# Side-chain chemistry at a minibinder interface with an iron-sulfur cluster assembly accessory protein

The target, a cyanobacterial iron-sulfur cluster assembly accessory protein: MINLTQSAIAEIIRLKKSNSLSQSFLRIRINQGGCADLLYHLGFDEQISEGDRTFNHHEEIAIVVDEQSYNYVQDLVIDYAEDLMGGSFQYQNPQAENHCNCGISFSLASN

The starting binder, a 90-residue helical miniprotein: NPLYEEYKKKQYEILVEAIERAGIPNSADLYAYVEQRNNFGLDRLMDRFEEAYGEVLSEEEFDRRLEELMEERLELMMEEIEEMIEARRQ

Predicted structure:
């Protein structure tokens, strides 16, 4: 199950309101690349495709993940933190063996 | 605020250009890092700045402090990016 912290929920709701995205889904995707081979990507999407998994943690937030990406993030926790550079979403992934120092590239145990 | 939007755009370009100039392979996460910092948090930093100072500072003092904030932010972002680039060259 993918989880959002209260800080992440608040920021996602703020982003949806600020950008007129009330009808959109929070799209989580895992892309190839980066220093640890896999990358988290967050975005907003208005479409659901066949095979997508959907999760509802909050009445205003529906999460969509494609079937392939779901295999990497089944127990992902997404947090949000503010600092002097602004803020960023932070990823806590029990399935990841390592994270790069950027915090958005990760690897799985081999095989 | 047009100064903020100008700073936001210019800083994004500066950071992306620094990554491009480094020419390292497998840099997709560096671009994603910069993009995330631009898209998902900088406006909130600005909102908090406006909440703190928007009604209490003159326009001139507000703009000056905004410039200081954005310059500090750029310095921190550049330090992060350069550290990540240097780590890749090992």
């Amino acid at each position: 199950m993918i989880n959002l912290t209260q800080s992440a929920i608040a920021e996602i709701i703020r982003l949806k309101k600020s950008n007129s995205l009330s009808q959109s889904f929070l799209r989580i995707r895992i892309n190839q690349g980066g220093c640890a081979d896999l990358l988290y990507h967050l975005g907003f999407d208005e479409q659901i495709s066949e095979g997508d998994r959907t999760f509802n943690h909050h009445e205003e937030i529906a999460i969509v993940v494609d079937e392939q990406s779901y295999n990497y993030v089944q127990d992902l926790v997404i947090d949000y933190a503010e600092d002097l550079m602004g803020g960023s979403f932070q990823y806590q992934n029990p399935q990841a063996e390592n994270h790069c120092n950027c915090g958005i590239s990760f690897s799985l145990a081999s095989n | 605020n047009p100064l903020y939007e100008e700073y936001k755009k210019k800083q994004y370009e500066i950071l992306v250009e620094a990554i491009e100039r480094a020419g390292i392979p497998n840099s997709a996460d560096l671009y994603a890092y910069v993009e995330q910092r631009n898209n998902f948090g900088l406006d909130r930093l600005m909102d908090r700045f406006e909440e703190a100072y928007g009604e209490v500072l003159s326009e001139e003092e507000f703009d000056r402090r905004l410039e200081e904030l954005m310059e500090e932010r750029l310095e921190l972002m550049m330090e992060e990016i350069e550290e990540m680039i240097e780590a890749r060259r090992q």

The site on the target comprises a helix bearing Glu11 and Arg14, strand residues including Leu42 and Phe89, a loop from Glu82 to Gly87, and cysteine-containing loops around Cys35 and Cys102. The binder meets it with its second and third helices.

All structures and outcomes here are computed, not measured, with each effect inferred by comparing predicted interfaces. Each mutant is built on the best design so far, the incumbent, and judged against it. Mutated residues always belong to the binder, and the residues they contact belong to the target.

## The Met85 loop and neighbouring strands

The first mutant combines Leu76 to Gln, Glu80 to Asp and Ala87 to Tyr. Leu76 rests on the target's Leu84 and Met85, Glu80 lies against Met85, and Ala87 grazes Asn101. The mutant scores level with the starting design, which is retained. Tyr87 settles against Asn101, while Gln76 keeps only Met85 and Asp80 scarcely reaches it, so gains and losses may cancel.

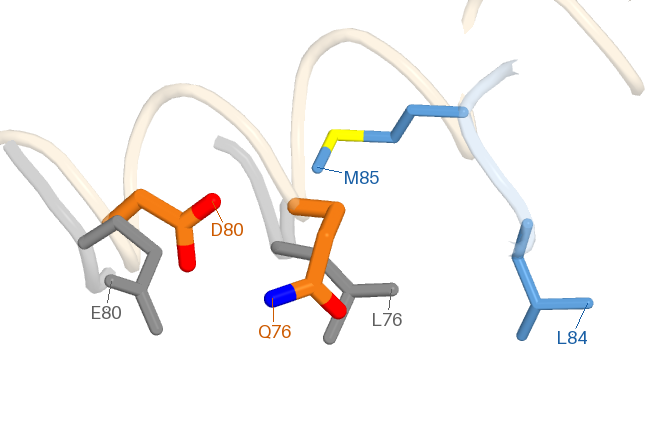
Leu76 to Gln and Glu80 to Asp beside the target's Leu84 and Met85, with old side chains gray, new ones orange and target residues blue. Dashes in these pictures mark polar contacts in a single prediction; the text follows the consensus of the predictions, so the two can differ.

Gln36 to His changes a residue that hydrogen-bonds to the backbone of the target's Phe89. This mutant outperforms the incumbent in silico and replaces it. His36 preserves the bond and also packs against Ser88, Phe89, Tyr91 and Ile104. A flat ring with polar nitrogens probably suits a spot that offers both an exposed backbone and nonpolar surface.

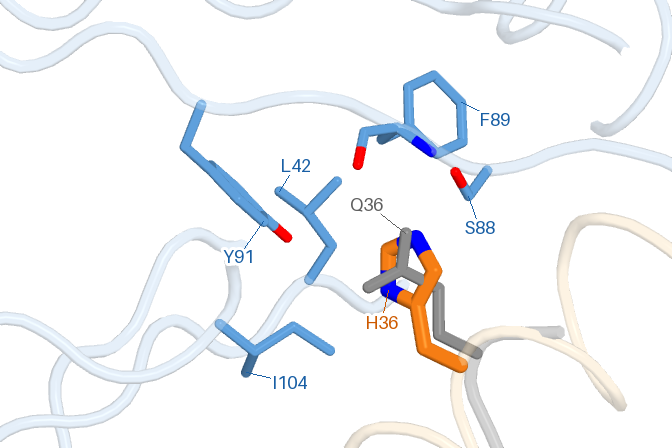
Gln36 to His among the target's Ser88, Phe89, Tyr91 and Ile104.

Ala28 to Asp alters a residue that only brushes the target's Gly34 and Leu39. No change in binding is predicted, and Ala stays. Asp28 additionally skims Gln32 and Gly33, but its charge finds no partner.

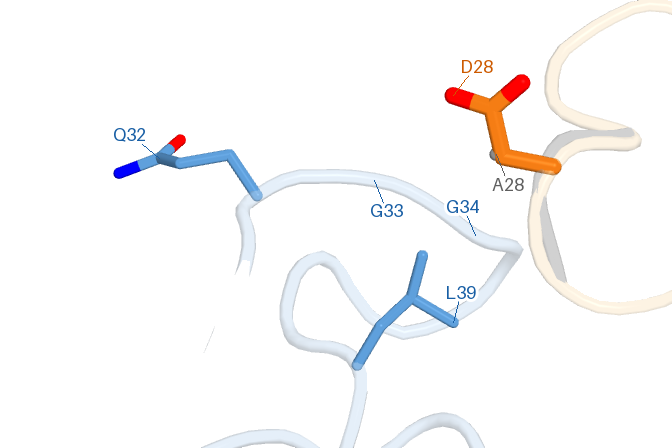
Ala28 to Asp near the target's Gln32, Gly33, Gly34 and Leu39.

Glu80 to Asp, now alone, shortens a side chain lying against the target's Met85. The result is a tie, leaving the incumbent in place. Asp80 still contacts Met85, so the extra methylene appears dispensable.

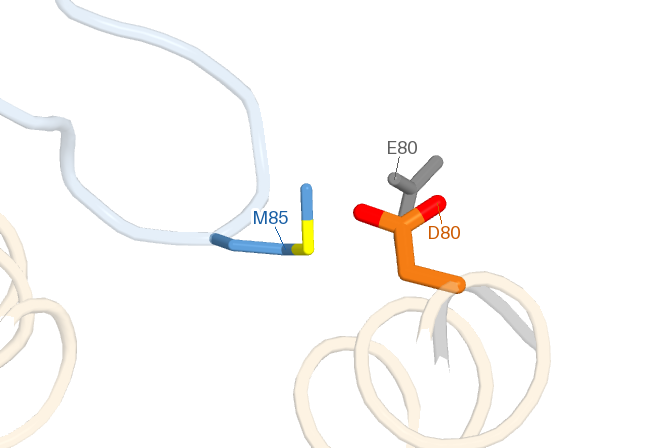
Glu80 to Asp beside the target's Met85.

## The nonpolar patch and its charged border

Tyr33 to Phe, Phe40 to Met and Arg88 to Met come together. Tyr33 touches the target's Ile104 and Arg88 its Cys35, while Phe40 sits against Leu15, Leu42 and Phe89, its backbone hydrogen-bonded to Tyr80. The mutant scores far below the incumbent and is discarded. No reliable complex is predicted. Losing a rigid ring from that nonpolar patch is a plausible cause, though the mutations cannot be separated.

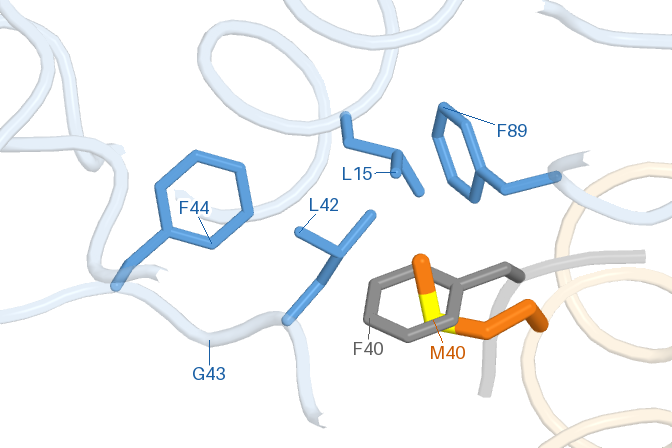
Phe40 to Met against the target's Leu15, Leu42 and Phe89.

Arg44, Arg73 and Leu76 each change to Trp. Arg44 forms salt bridges with the target's Glu11 and Glu82, close to the like-charged Arg14. Arg73 hydrogen-bonds to the Met85 backbone, and Leu76 covers Leu84 and Met85. The mutant matches the incumbent without displacing it. Trp44 packs against Glu11, Tyr80, Glu82 and Gly86, Trp73 retains the backbone bond, and Trp76 touches only Met85. Added packing and relief of charge repulsion may offset the lost salt bridges.

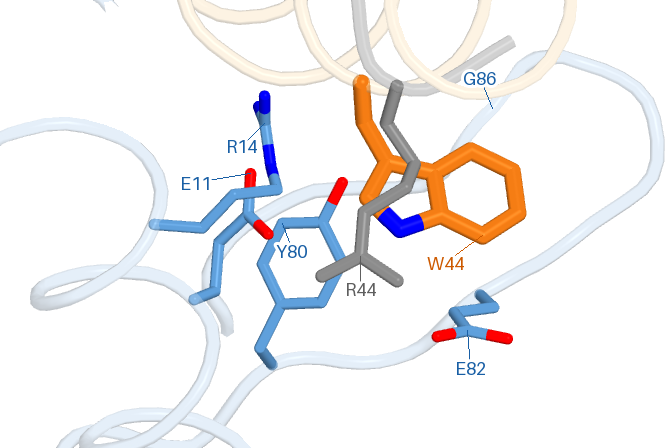
Arg44 to Trp among the target's Glu11, Arg14, Tyr80, Glu82 and Gly86.

Another mutant carries Arg48 to Lys, Arg73 to Val and Met84 to Leu. Arg48 pairs with the target's Glu82, Arg73 bonds to the Met85 backbone, and Met84 lies on Asn101 and Cys102. The combination scores above the incumbent, and all three mutations are carried forward. Lys48 has no stable partner, Val73 simply packs on Met85, and the binder's Leu84 keeps the methionine's contacts. Elsewhere, the binder's Asp29 gains a hydrogen bond to the Cys35 backbone, and Arg44 gains packing against Glu11 and Tyr80. A subtle reseating may explain the gain, but no single mutation can be credited.

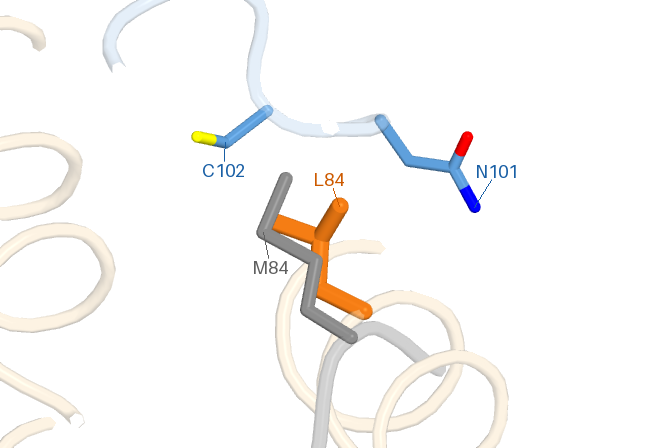
Met84 to Leu beside the target's Asn101 and Cys102.

Asp47 to Ser is accompanied by Glu71 to Asp and Glu80 to Asp. Asp47 forms a salt bridge with the target's Arg14 and a hydrogen bond with Ser18. Glu71 has no lasting contact, and Glu80 now only grazes Met85. The set is neutral in silico and is not kept. Ser47 hardly reaches Arg14, but the binder's Asp43 takes over that salt bridge and Lys48 pairs with Glu82, perhaps compensating.

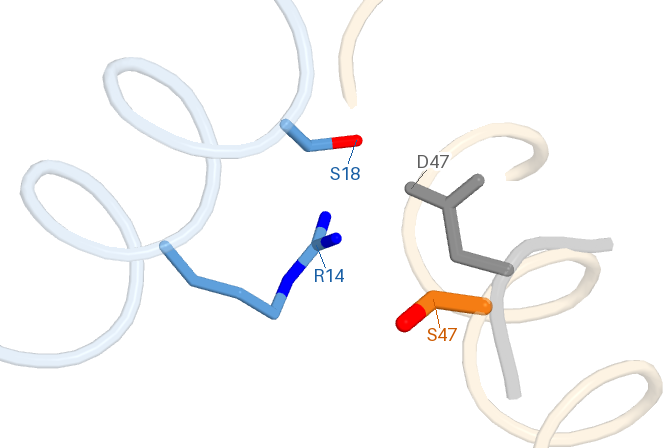
Asp47 to Ser near the target's Arg14 and Ser18.

## Along the binder's second helix

Met46 to Arg replaces a residue with no persistent target contact. It is expected to hurt binding severely and is dropped. The model finds no dependable binding arrangement, which the contacts do not explain. One possibility is that Met46 supports the binder's own fold.

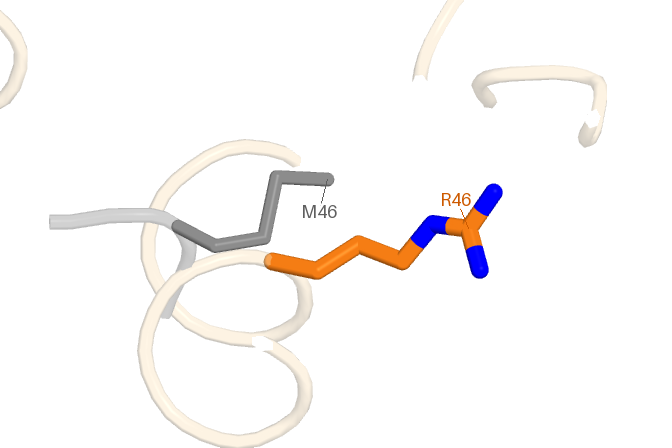
Met46 to Arg, overlaid on the earlier design's pose, with no target residue near enough to draw.

Ala32 to Tyr, Met77 to Leu and Leu84 to Tyr follow. Ala32 brushes the target's Ile104, Met77 rests on Met85, and the binder's Leu84 lies on Asn101 and Cys102. This mutant underperforms by a wide margin and is set aside. Tyr32 packs against His41 and Ile104 and bonds to the Leu42 backbone, Leu77 still meets Met85, and Tyr84 adds a backbone hydrogen bond with Asn101. However, the binder's His36 loses Ile104, Arg37 loses Ser88, and Asp29 loses its Cys35 bond. The added bulk may dislodge more valuable contacts than it creates.

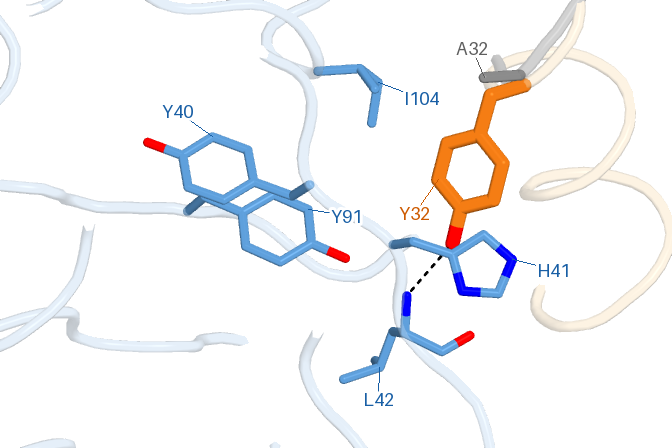
Ala32 to Tyr near the target's His41, Leu42 and Ile104.

Tyr33 to Phe returns, with Leu42 to Lys and Asp47 to Glu. Tyr33 now packs on the target's Cys102 and Ile104, the binder's Leu42 skims Met85, and Asp47 engages Arg14 and Ser18. The mutant scores far below the incumbent, which stands. Phe33 scarcely touches its partners, Lys42 remains marginal, and Glu47 keeps the salt bridge but loses Ser18. The binder's Arg44 also loses packing on Glu11 and a bond to the Gly86 backbone. Both Phe33 mutants fare badly, hinting that the hydroxyl matters, although neither isolates it.

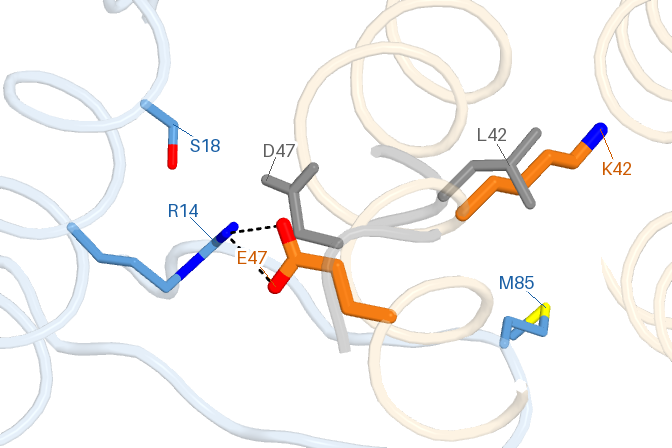
Asp47 to Glu and Leu42 to Lys with the target's Arg14, Ser18 and Met85.

Arg37 to His changes a residue that forms a salt bridge with the target's Asp83, packs on Met85 and Ser88, and hydrogen-bonds to the Gly87 backbone. The mutant underperforms in silico, so Arg remains. His37 keeps only Met85, probably because it is too short and too weakly charged to replace the guanidinium group.

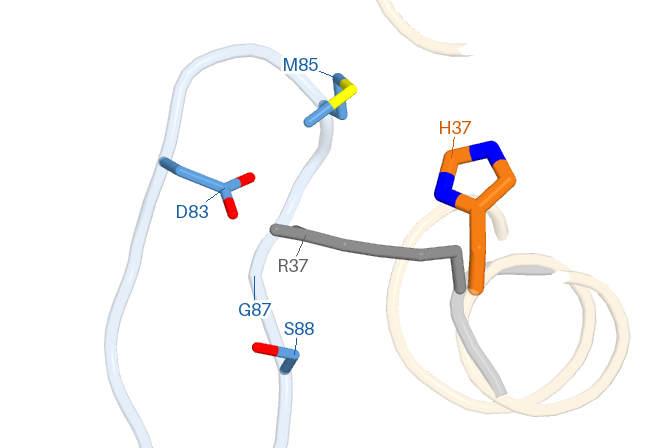
Arg37 to His beside the target's Asp83, Met85, Gly87 and Ser88.

## The outer helix and the cysteine loops

Glu6 to Arg reverses a charge on the binder's first helix, which makes no stable target contact. The prediction is unchanged, as is the incumbent. Arg6 likewise finds no partner.

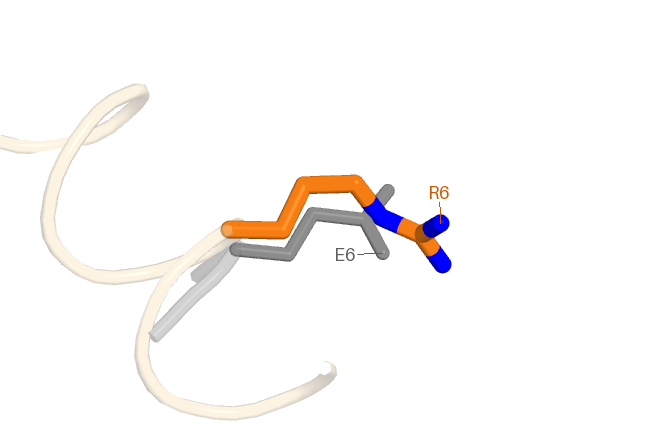
Glu6 to Arg, with no target residue close enough to show.

Asp29 to Thr, Tyr33 to Asp and Leu76 to Lys are tested together. Asp29 lies against the target's Gly34, Cys102 and Ser105 and bonds to the Cys35 backbone. Tyr33 covers Cys102 and Ile104, and Leu76 covers Leu84 and Met85. The set is expected to hurt greatly and is rejected. No credible complex emerges, possibly because charges now face nonpolar surfaces while the Cys35 backbone loses its carboxylate partner.

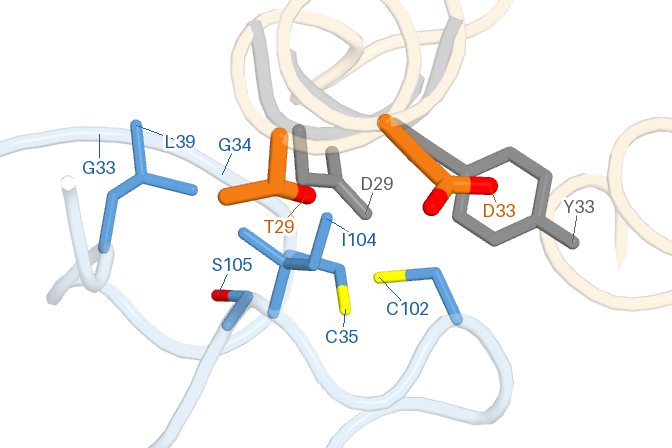
Asp29 to Thr and Tyr33 to Asp, overlaid on the earlier design's pose, near the target's Cys35, Cys102 and Ile104.

Ala28 to Asp is repeated on the present incumbent, where Ala28 still brushes the target's Gly34 and Leu39. The two designs again score alike, and Ala stays. Asp28 only skims Gly33, Gly34 and Leu39, consistent with a peripheral position.

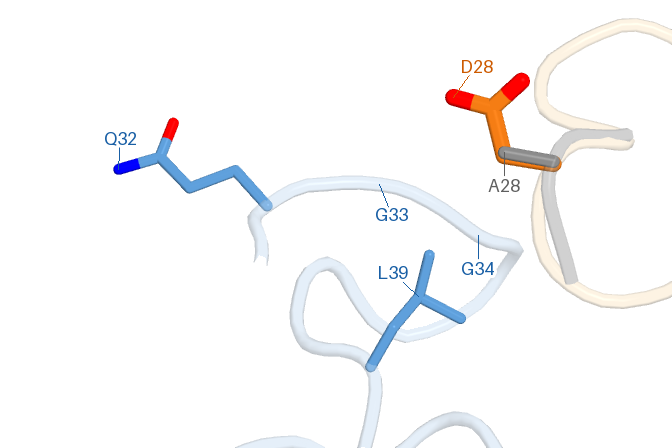
Ala28 to Asp by the target's Gly33, Gly34 and Leu39.

## Around Asp83, Met85 and Phe89

Lys10 to Arg, Ile14 to Val and Leu45 to Ile are all conservative. Of the old residues, only Leu45 meets the target, at Met85 and Gly86. The mutant draws with the incumbent and is not adopted. Ile45 maintains both contacts, suggesting that either aliphatic shape serves.

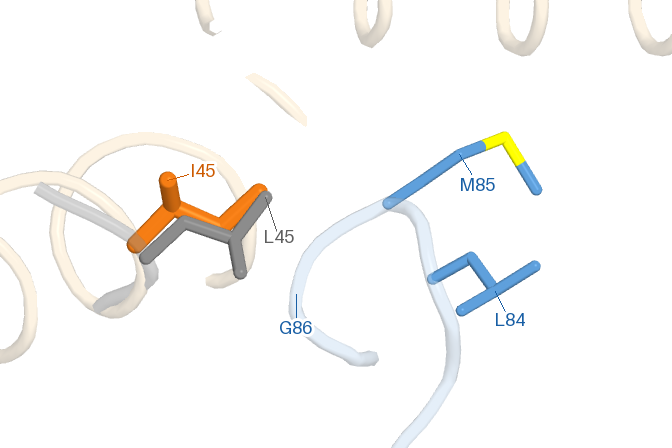
Leu45 to Ile beside the target's Leu84, Met85 and Gly86.

Arg37 to Phe is combined with Met77 to Ile and Leu84 to Asn. Arg37 holds the target's loop at Asp83 and Gly87, Met77 touches Met85, and the binder's Leu84 contacts Asn101 and Cys102. The mutant falls far below the incumbent and is abandoned. No trustworthy pose results. Phe cannot supply the arginine's polar bonds, though the other mutations may contribute.

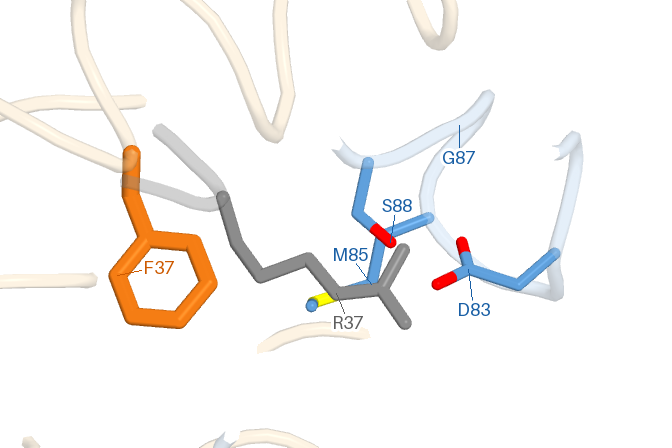
Arg37 to Phe with the target's Asp83, Met85, Gly87 and Ser88.

Arg37 to Thr changes that same partner of the target's Asp83 and Gly87, this time alone. It underperforms drastically in silico, and Arg is kept. The model cannot place the binder with confidence. Thr is shorter still than His and uncharged, supporting the inference that this position needs both reach and positive charge.

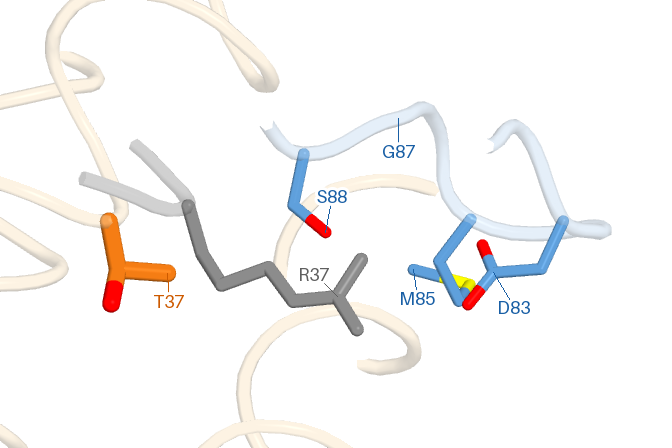
Arg37 to Thr facing the target's Asp83, Met85, Gly87 and Ser88.

Phe40 to Ile comes with Met77 to Phe and Ala87 to Trp. Phe40 occupies the target's Leu15, Leu42 and Phe89 patch, Met77 rests on Met85, and Ala87 grazes Asn101. A large loss of binding is predicted, so the incumbent stands. Again no convincing complex forms. As with Met40, the missing aromatic ring is a suspect, but so is the new bulk on the third helix.

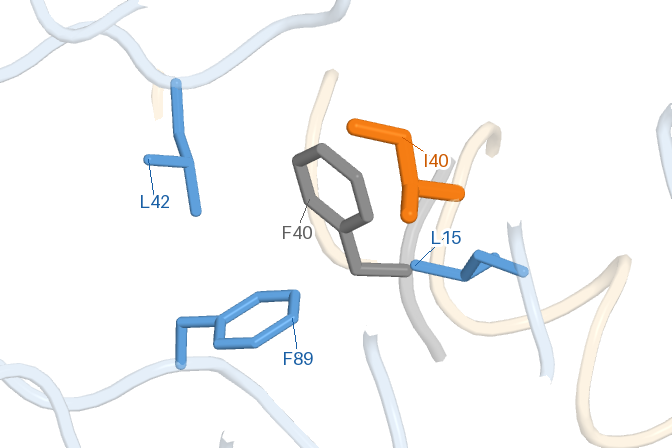
Phe40 to Ile, overlaid on the earlier design's pose, against the target's Leu15, Leu42 and Phe89.

## What the predictions favor

The best design carries Gln36 to His, Arg48 to Lys, Arg73 to Val and Met84 to Leu. It scores above the start and has a confidently predicted interface.

Its sequence: NPLYEEYKKKQYEILVEAIERAGIPNSADLYAYVEHRNNFGLDRLMDKFEEAYGEVLSEEEFDRRLEELMEEVLELMMEEIEELIEARRQ

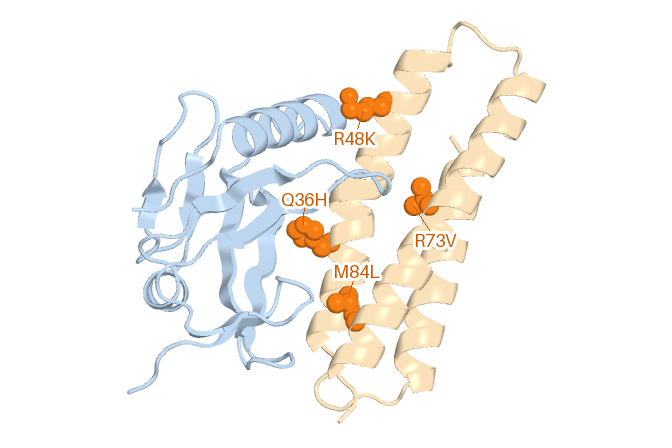
The final complex, with the target pale blue, the binder pale orange and side chains that differ from the start as orange spheres.

The predictions favor an interface centred on the binder's second helix. Single mutations give the firmest evidence: position 36 benefits from a histidine that packs while bonding to the target's Phe89 backbone, and position 37 needs a long cation, arginine, directed at the target's Asp83. Combined mutations suggest keeping Phe40 on the nonpolar patch, and Tyr33 and Asp29 against the cysteine loops.

Around this core, nonpolar binder residues at 45, 73, 76 and 77 cover the target's Met85, and leucine at 84 meets its Asn101 and Cys102. The binder's Arg44 and Asp47 complement the target's charges but appear replaceable, while positions 6, 28 and 80 tolerate the changes tried. The predictions advise against shortening or neutralizing Arg37 and against arginine in place of Met46. More tentatively, they disfavor removing the rings at 33 and 40, or introducing tyrosines at 32 and 84 together.